# Nanobody design against a DUF86 domain-containing protein

Target, a DUF86 domain-containing protein: MAQLIRITPNKARAASILRMVESTLEMISMLDANRFPSHIVREYYEALRELISIRLLLDGYIVKGEGAHKHMIHYLGEKNLLPLEDRKLIDELREIRNHISYDGFFVEAAYLQRKRLPILDVVTKLKKLISV

Starting nanobody, numbered sequentially along the chain: EVQLVESGGGLVQPGGSLRLSCAASGSISDLNNMAWYRQAPGKGRELVAGILSSGDTIYADSVKGRFTISRDNAKNTLYLQMNSLRPEDTAVYYCAFFIWRPGTGYSYDYWGQGTLVTVSS

The two are predicted to dock like this:
């Protein structure tokens, strides 16, 4: 069961994670979307998850336990930080990433073509939520 | 319903410029995201440039600094200004609009028929 655990807000840790997120986004931009759509979608989800965790760190929280990723998305809704449709997209990506991990699911290039701009829009919104 | 028609393609020498236009039959002020994609012979369709719902613009690394995406809501038109064109920019260029509509799911997309750009000496 996932738990929201109170901590001292940690700007240094948040900044470190943001540097990794930027590195991940750079790597994605170098990948061929027609050859590696599954890898790109998975890495976009990881970037989104890490951006959410930065916002939590700045708010003085971490999430631990089973279902932590889903609880992080729920937190954004409870705090009115991200619109429902954007949260639904993140949750869709979370489910796809789980299917890749468990079922060997392959994402088609057409899916990435349809979702890339909506995904980047959410990335931009989350980056604005964590900027000082 | 939105229908999209691209124009402005053609044959141009390397280093030249073209301006692509995408006319929409509906209002583009309510659309979430707009983009230009391209498809070169024997390759898959790839993102060239986009306008996010925030108004921010994004570009593929291969075109950054050379191409500019913009919109004119009064004319219902999306543009792609292409400067310093290279042979590898040769492709059919498509405009695309992406919308959230509550009754139809999370998102769906509209695509134009495409306009050919050929960069050749």
């Amino acid at each position: 069961m996932a738990q929201l655990i109170r901590i001292t807000p940690n700007k240094a840790r948040a900044a470190s994670i943001l540097r990794m997120v930027e590195s991940t986004l750079e790597m994605i931009s170098m990948l061929d979307a027609n050859r590696f759509p599954s890898h790109i979608v998975r890495e976009y989800y990881e970037a989104l998850r890490e951006l959410i965790s930065i916002r939590l760190l700045l708010d003085g929280y971490i999430v631990k336990g089973e279902g932590a990723h889903k609880h992080m998305i729920h937190y954004l809704g409870e705090k009115n930080l991200l619109p429902l449709e954007d949260r639904k997209l993140i949750d869709e990506l979370r489910e796809i990433r789980n299917h890749i991990s468990y079922d060997g699911f392959f994402v088609e290039a057409a899916y990435l073509q349809r979702k890339r701009l909506p995904i980047l829009d959410v990335v931009t919104k989350l980056k604005k939520l964590i900027s000082v | 319903e939105v229908q999209l028609v691209e124009s402005g393609g053609g044959l141009v020498q390397p280093g030249g410029s073209l301006r692509l236009s995408c006319a929409a039959s509906g209002s583009i002020s309510d659309l979430n995201n707009m983009a230009w994609y391209r498809q070169a012979p024997g390759k898959g369709r790839e993102l060239v440039a986009g306008i996010l719902s925030s108004g921010d613009t994004i570009y593929a690394d291969s075109v950054k600094g050379r191409f500019t995406i913009s919109r004119d809501n009064a004319k219902n038109t999306l543009y792609l200004q292409m400067n310093s064109l290279r042979p590898e920019d040769t492709a059919v260029y498509y405009c695309a609009f992406f919308i959230w509509r509550p009754g139809t799911g999370y998102s769906y997309d509209y695509w134009g028929q495409g306009t050919l750009v050929t960069v050749s000496s």

All structures and outcomes here are computed predictions, assessed at the binding interface, and none is a measurement.

## CDR2 beside target Leu117

Step 1 puts asparagine in place of Leu52 in the binder's CDR2, where the leucine rests against target Leu117, Leu120 and Asp121. Predicted affinity is lower, and the starting sequence remains the working design. The model finds no reliable placement for the variant. A polar amide is probably a poor partner for the target's leucines.

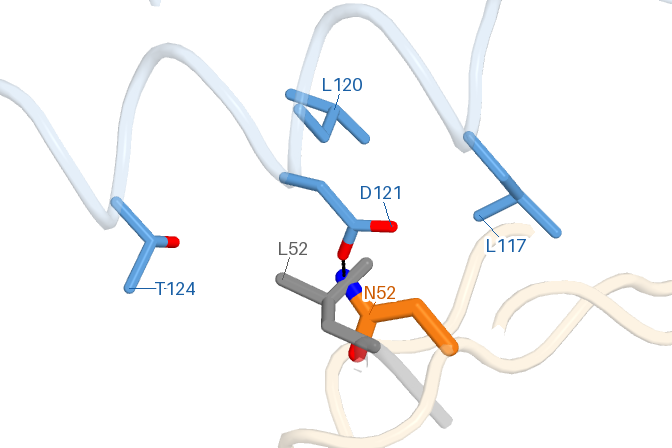
Asparagine in place of binder Leu52 near target Leu117, Leu120, Asp121 and Thr124, with the old side chain gray, the new one orange and target residues blue. In every panel, a dashed line is a polar contact in that particular model; the text goes by what most predictions agree on, which may be fewer bonds.

Step 2 tries lysine in place of Ile58, another CDR2 residue that lies against target Leu117. The variant is less likely to bind, by the model, and is set aside. Its position on the target is uncertain, but holding a charged group against a leucine would plausibly cost hydration with little in return.

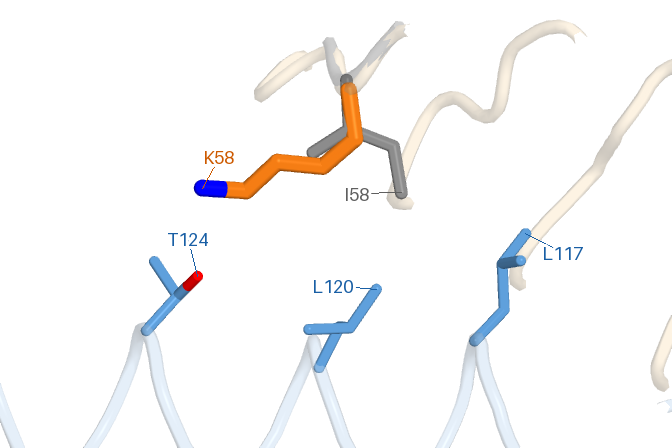
Lysine in place of binder Ile58, overlaid on the earlier design's pose, with target Leu117, Leu120 and Thr124.

## CDR3 near target Glu85 and Arg114

In step 3 the edit is arginine in place of Trp100, a CDR3 residue whose ring leans on target Glu85 and Leu89. This is predicted to boost binding greatly, and Arg100 enters the working design. The arginine forms salt bridges with target Asp86 and Asp121, although it also comes near the positively charged target Lys125. Elsewhere, binder Asp61 loses its hydrogen bond to target Ser29. The likely explanation is that this acidic patch suits a long, positive side chain better than a neutral ring.

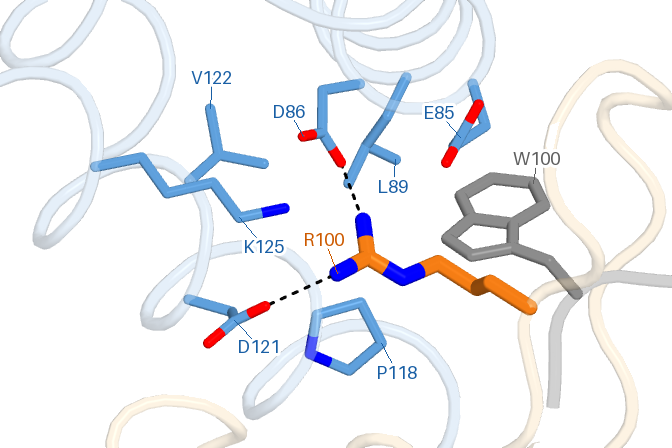
Arginine in place of binder Trp100, among target residues including Glu85, Asp86, Leu89, Asp121 and Lys125.

Step 4 places serine in place of Asp109, which sits in CDR3 against target Arg114. Predicted affinity is much lower, so the aspartate stays. No dependable complex emerges. Serine is shorter and uncharged, and may give up both the contact and a favorable attraction to the arginine.

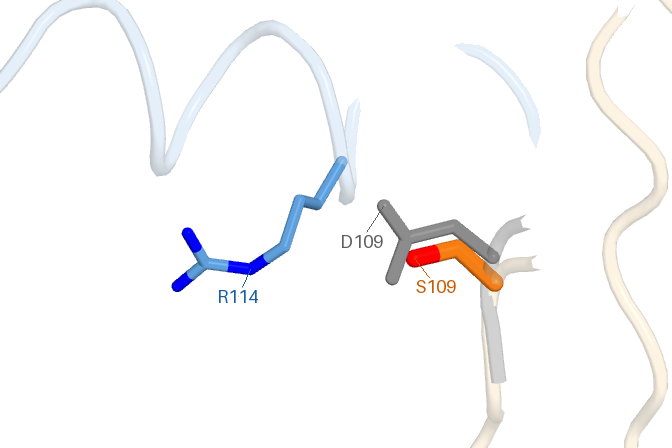
Serine in place of binder Asp109, with target Arg114.

Step 5 tests glutamine in place of Asp109, at the same contact with target Arg114. By the model, this variant is far less likely to bind, and it is dropped. Its docking is also uncertain. Glutamine has more reach than serine and can form hydrogen bonds, so the missing negative charge may matter more than length.

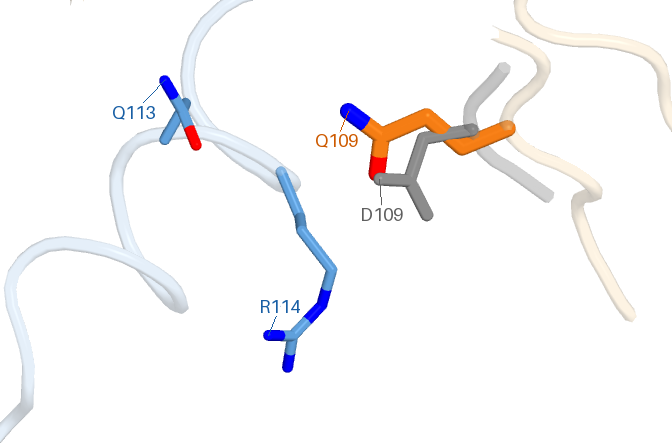
Glutamine in place of binder Asp109, with target Gln113 and Arg114.

Step 6 introduces tyrosine in place of Phe98, a CDR3 ring that in the working design contacts target Arg114 and Leu117. The edit is predicted to diminish binding sharply and is not kept. The tyrosine lies against target Pro118 instead, while binder Leu47 comes away from target Leu117 and binder Leu52 from target Leu120. The added hydroxyl may fit poorly here, shifting the ring and loosening the neighboring hydrophobic contacts.

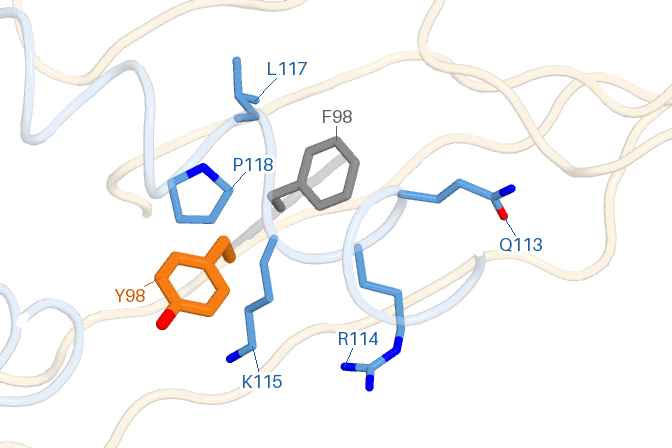
Tyrosine in place of binder Phe98, with target Gln113, Arg114, Lys115, Leu117 and Pro118.

Step 7 has tyrosine in place of Asp109, the binder residue resting on target Arg114. Predicted affinity is far lower, and the working design is unchanged. The model cannot place this variant with confidence. An aromatic ring can stack on arginine, but serine, glutamine and tyrosine all remove the negative charge, which suggests that charge is what this position supplies. That remains an inference, since the aspartate is modelled in contact with Arg114 without a salt bridge.

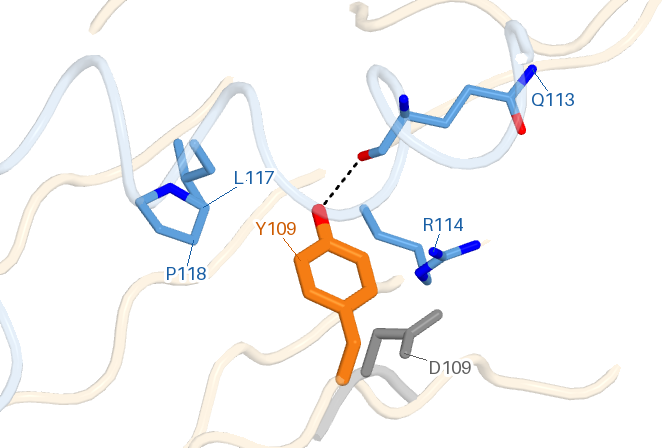
Tyrosine in place of binder Asp109, with target Gln113, Arg114, Leu117 and Pro118.

## Around target Leu117 and Leu120

Step 8 puts glutamate in place of Leu52, whose partners in the working design are target Leu117 and Leu120. The variant is much less likely to bind, by the model, and Leu52 stays. No trustworthy pose results. A carboxylate would be poorly hydrated against the leucines and might also be repelled by nearby target Asp121.

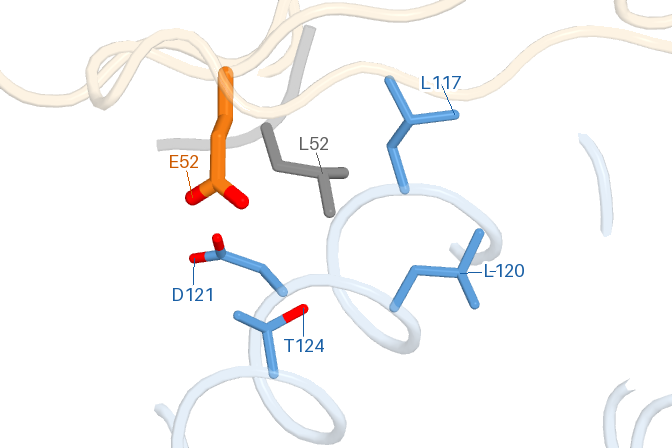
Glutamate in place of binder Leu52, overlaid on the earlier design's pose, with target Leu117, Leu120, Asp121 and Thr124.

In step 9 the binder carries lysine in place of Phe98, the ring that meets target Arg114 and Leu117. Predicted affinity is much lower, and the edit is discarded. The model does not settle on a binding position. Lysine lacks the ring's flat surface and would bring a positive charge toward Arg114, and either could account for the loss.

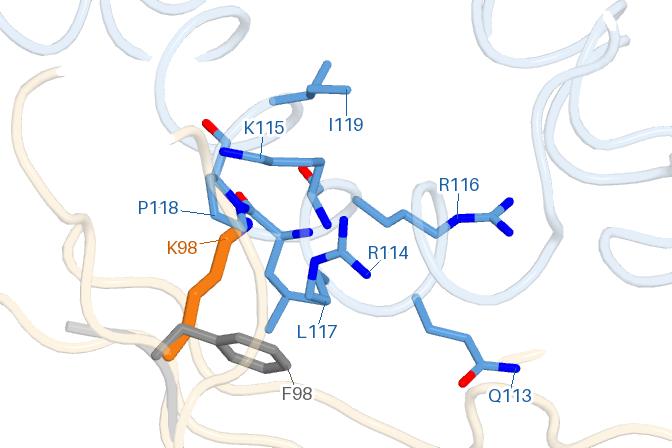
Lysine in place of binder Phe98, overlaid on the earlier design's pose, with the target stretch from Gln113 to Ile119.

Step 10 tries asparagine in place of Gly50, a CDR2 residue that only grazes target Leu117. This is predicted to diminish binding heavily, so glycine is retained. The variant has no well-defined placement. Having no side chain, glycine may leave room for Leu117 that an asparagine would crowd with a polar group.

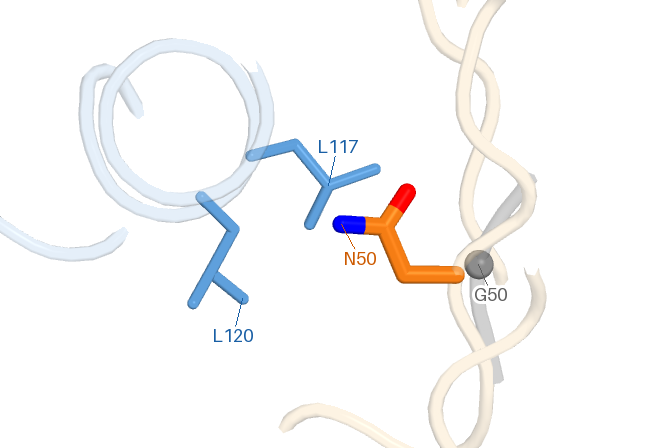
Asparagine in place of binder Gly50, overlaid on the earlier design's pose, with target Leu117 and Leu120.

Step 11 uses leucine in place of Ile58, which touches target Leu117. By the model the variant is less likely to bind, and it is not carried forward. The leucine contacts target Leu120 instead, and framework Arg45 of the binder gains a contact with target Gln113. Leucine and isoleucine are alike in size and hydrophobicity, so the position of the branch probably matters for fitting against Leu117.

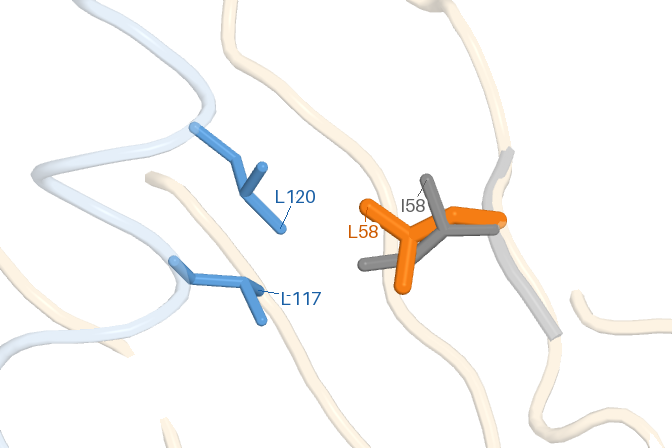
Leucine in place of binder Ile58, with target Leu117 and Leu120.

Step 12 sets alanine in place of Phe98, the binder's ring against target Arg114 and Leu117. Predicted affinity falls a long way, and the phenylalanine remains. The modelled complex is unreliable. A methyl group would probably leave a gap where the ring was, suggesting that this position needs bulk.

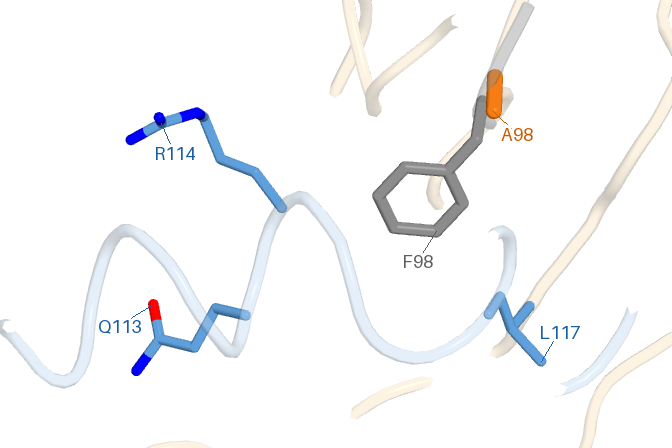
Alanine in place of binder Phe98, with target Gln113, Arg114 and Leu117.

Step 13 puts phenylalanine in place of Leu52, which lies on target Leu117 and Leu120. The edit is predicted to diminish binding and is left out of the working design. The nanobody docks differently, with the new ring against target Met27, Ile28, Leu31, His39 and Glu43. The ring may be too bulky for the original site. Together with the asparagine and glutamate variants, this points to a need for a hydrophobic side chain of moderate size.

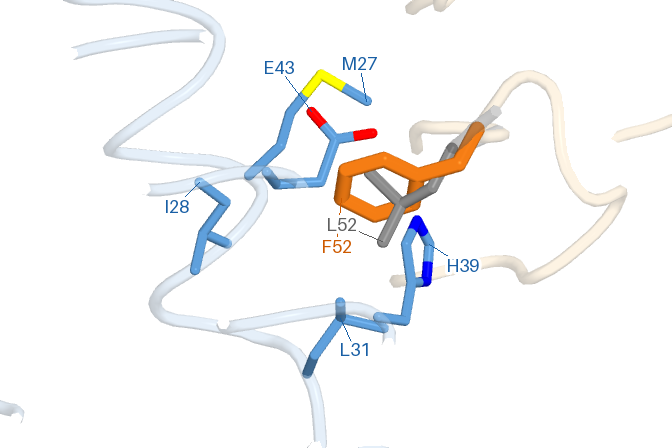
Phenylalanine in place of binder Leu52, with the old binder overlaid on the new pose beside target Met27, Ile28, Leu31, His39 and Glu43.

## The tip of CDR2 and the base of CDR3

Step 14 tests leucine in place of Ser54, a CDR2 residue that only brushes target Asp121, Thr124 and Lys128. Predicted affinity is higher, and Leu54 joins Arg100 in the working design. The leucine lies against target Lys125, probably using the hydrocarbon part of the lysine as a packing surface.

Other contacts shift too, so the gain may not be purely local. Binder Arg45 meets target Gln113, binder Leu47 moves from target Leu117 to Arg116, and binder Leu52 trades target Leu120 for Thr124. Binder Asn33 loses touch with target Leu117.

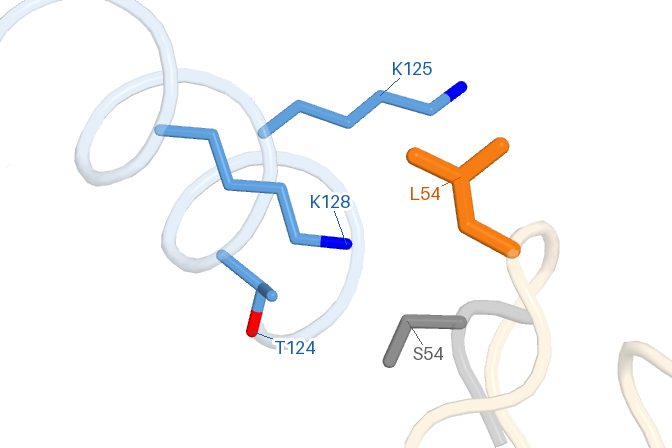
Leucine in place of binder Ser54, with target Thr124, Lys125 and Lys128.

Step 15 tries tyrosine in place of Phe98 on this new background, where the ring contacts target Arg114, Leu117 and Pro118. The variant is less likely to bind, by the model, and is not adopted. Of those partners, tyrosine keeps only Pro118. Binder Asn33 gains contact with target Leu117 and a hydrogen bond to target Asp121. However, binder Leu47 leaves target Arg116, binder Ile58 leaves target Leu117, and binder Ser107 loses a hydrogen bond to target Lys115. As in step 6, the hydroxyl seems to displace the ring from Arg114 and Leu117.

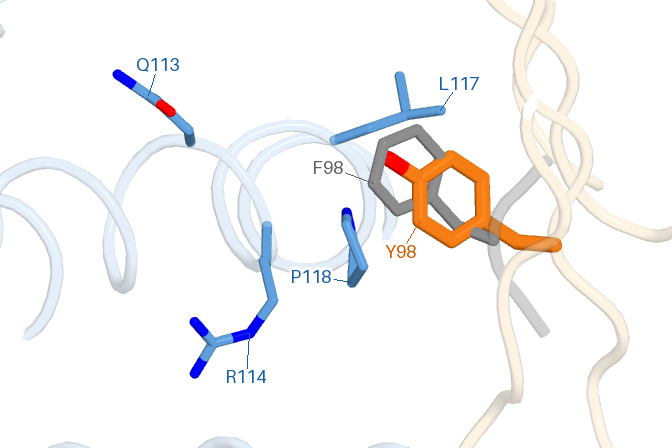
Tyrosine in place of binder Phe98 in the Leu54 design, with target Gln113, Arg114, Leu117 and Pro118.

Step 16 puts tryptophan in place of Phe98, at the same site on target Arg114, Leu117 and Pro118. The edit is predicted to boost binding, and Trp98 is carried forward. The indole stays against Leu117 and Pro118 and forms a hydrogen bond to the backbone of Arg114. It probably suits the site because it keeps a broad hydrophobic face and offers a donor within the ring, positioned differently from tyrosine's hydroxyl.

Elsewhere, binder Asn33 gains contacts with target Leu117 and Asp121, and binder Arg100 forms a salt bridge with target Glu85. Binder Ala35 loses contact with target Leu117, binder Leu47 with target Arg116, and binder Asp61 with target Ser29.

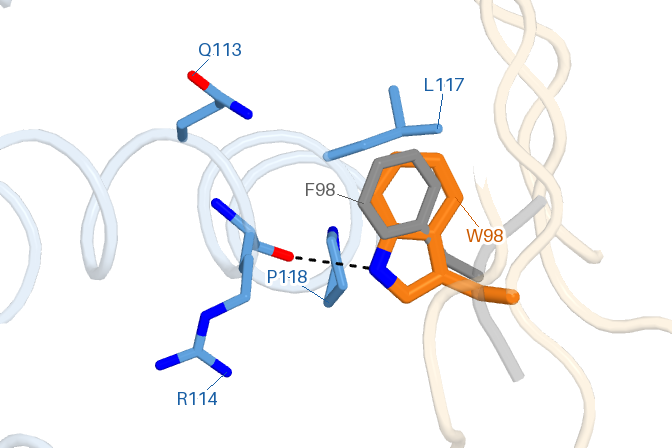
Tryptophan in place of binder Phe98, with target Gln113, Arg114, Leu117 and Pro118.

## What the target wants from a binder

The best design overall combines Leu54, Trp98 and Arg100. Its predicted affinity is far higher than that of the starting nanobody, and its interface is modelled with confidence.

Final nanobody: EVQLVESGGGLVQPGGSLRLSCAASGSISDLNNMAWYRQAPGKGRELVAGILSLGDTIYADSVKGRFTISRDNAKNTLYLQMNSLRPEDTAVYYCAFWIRRPGTGYSYDYWGQGTLVTVSS

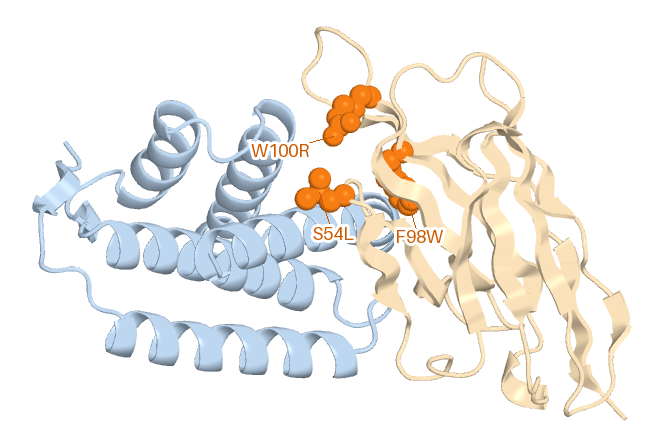
The whole final complex, with the target pale blue, the binder pale orange and the side chains that differ from the start as orange spheres.

The predictions favor a close hydrophobic fit around target Leu117, which binder Asn33, Leu47, Leu52, Ile58 and Trp98 surround. They prefer leucine at binder position 52, isoleucine at 58 and the space left by glycine at 50. Position 98 calls for a large aromatic ring, with tryptophan the best of those tried, apparently because it also bonds to the backbone of target Arg114.

Around this center, the predictions favor complementary charge: arginine at binder position 100 by the acidic patch that includes target Glu85, and aspartate at 109 beside target Arg114. They also favor leucine at 54, lying against target Lys125. Further contacts are modelled but untested by edits. Binder Tyr37 hydrogen-bonds to the backbone of target Gln113, Ser53 to target Asp121 and Lys125, Thr104 to target Lys88, and Ser107 to target Glu85, while binder Asp56 forms a salt bridge with target Lys128.

The predictions argue against polar or charged replacements at binder positions 50, 52 and 58, against alanine, lysine or tyrosine at 98, and against neutral replacements for Asp109. Hydrophobicity alone does not satisfy the model either: phenylalanine at 52 and leucine at 58 both lower predicted affinity, so side chains facing target Leu117 appear to need a matching shape as well.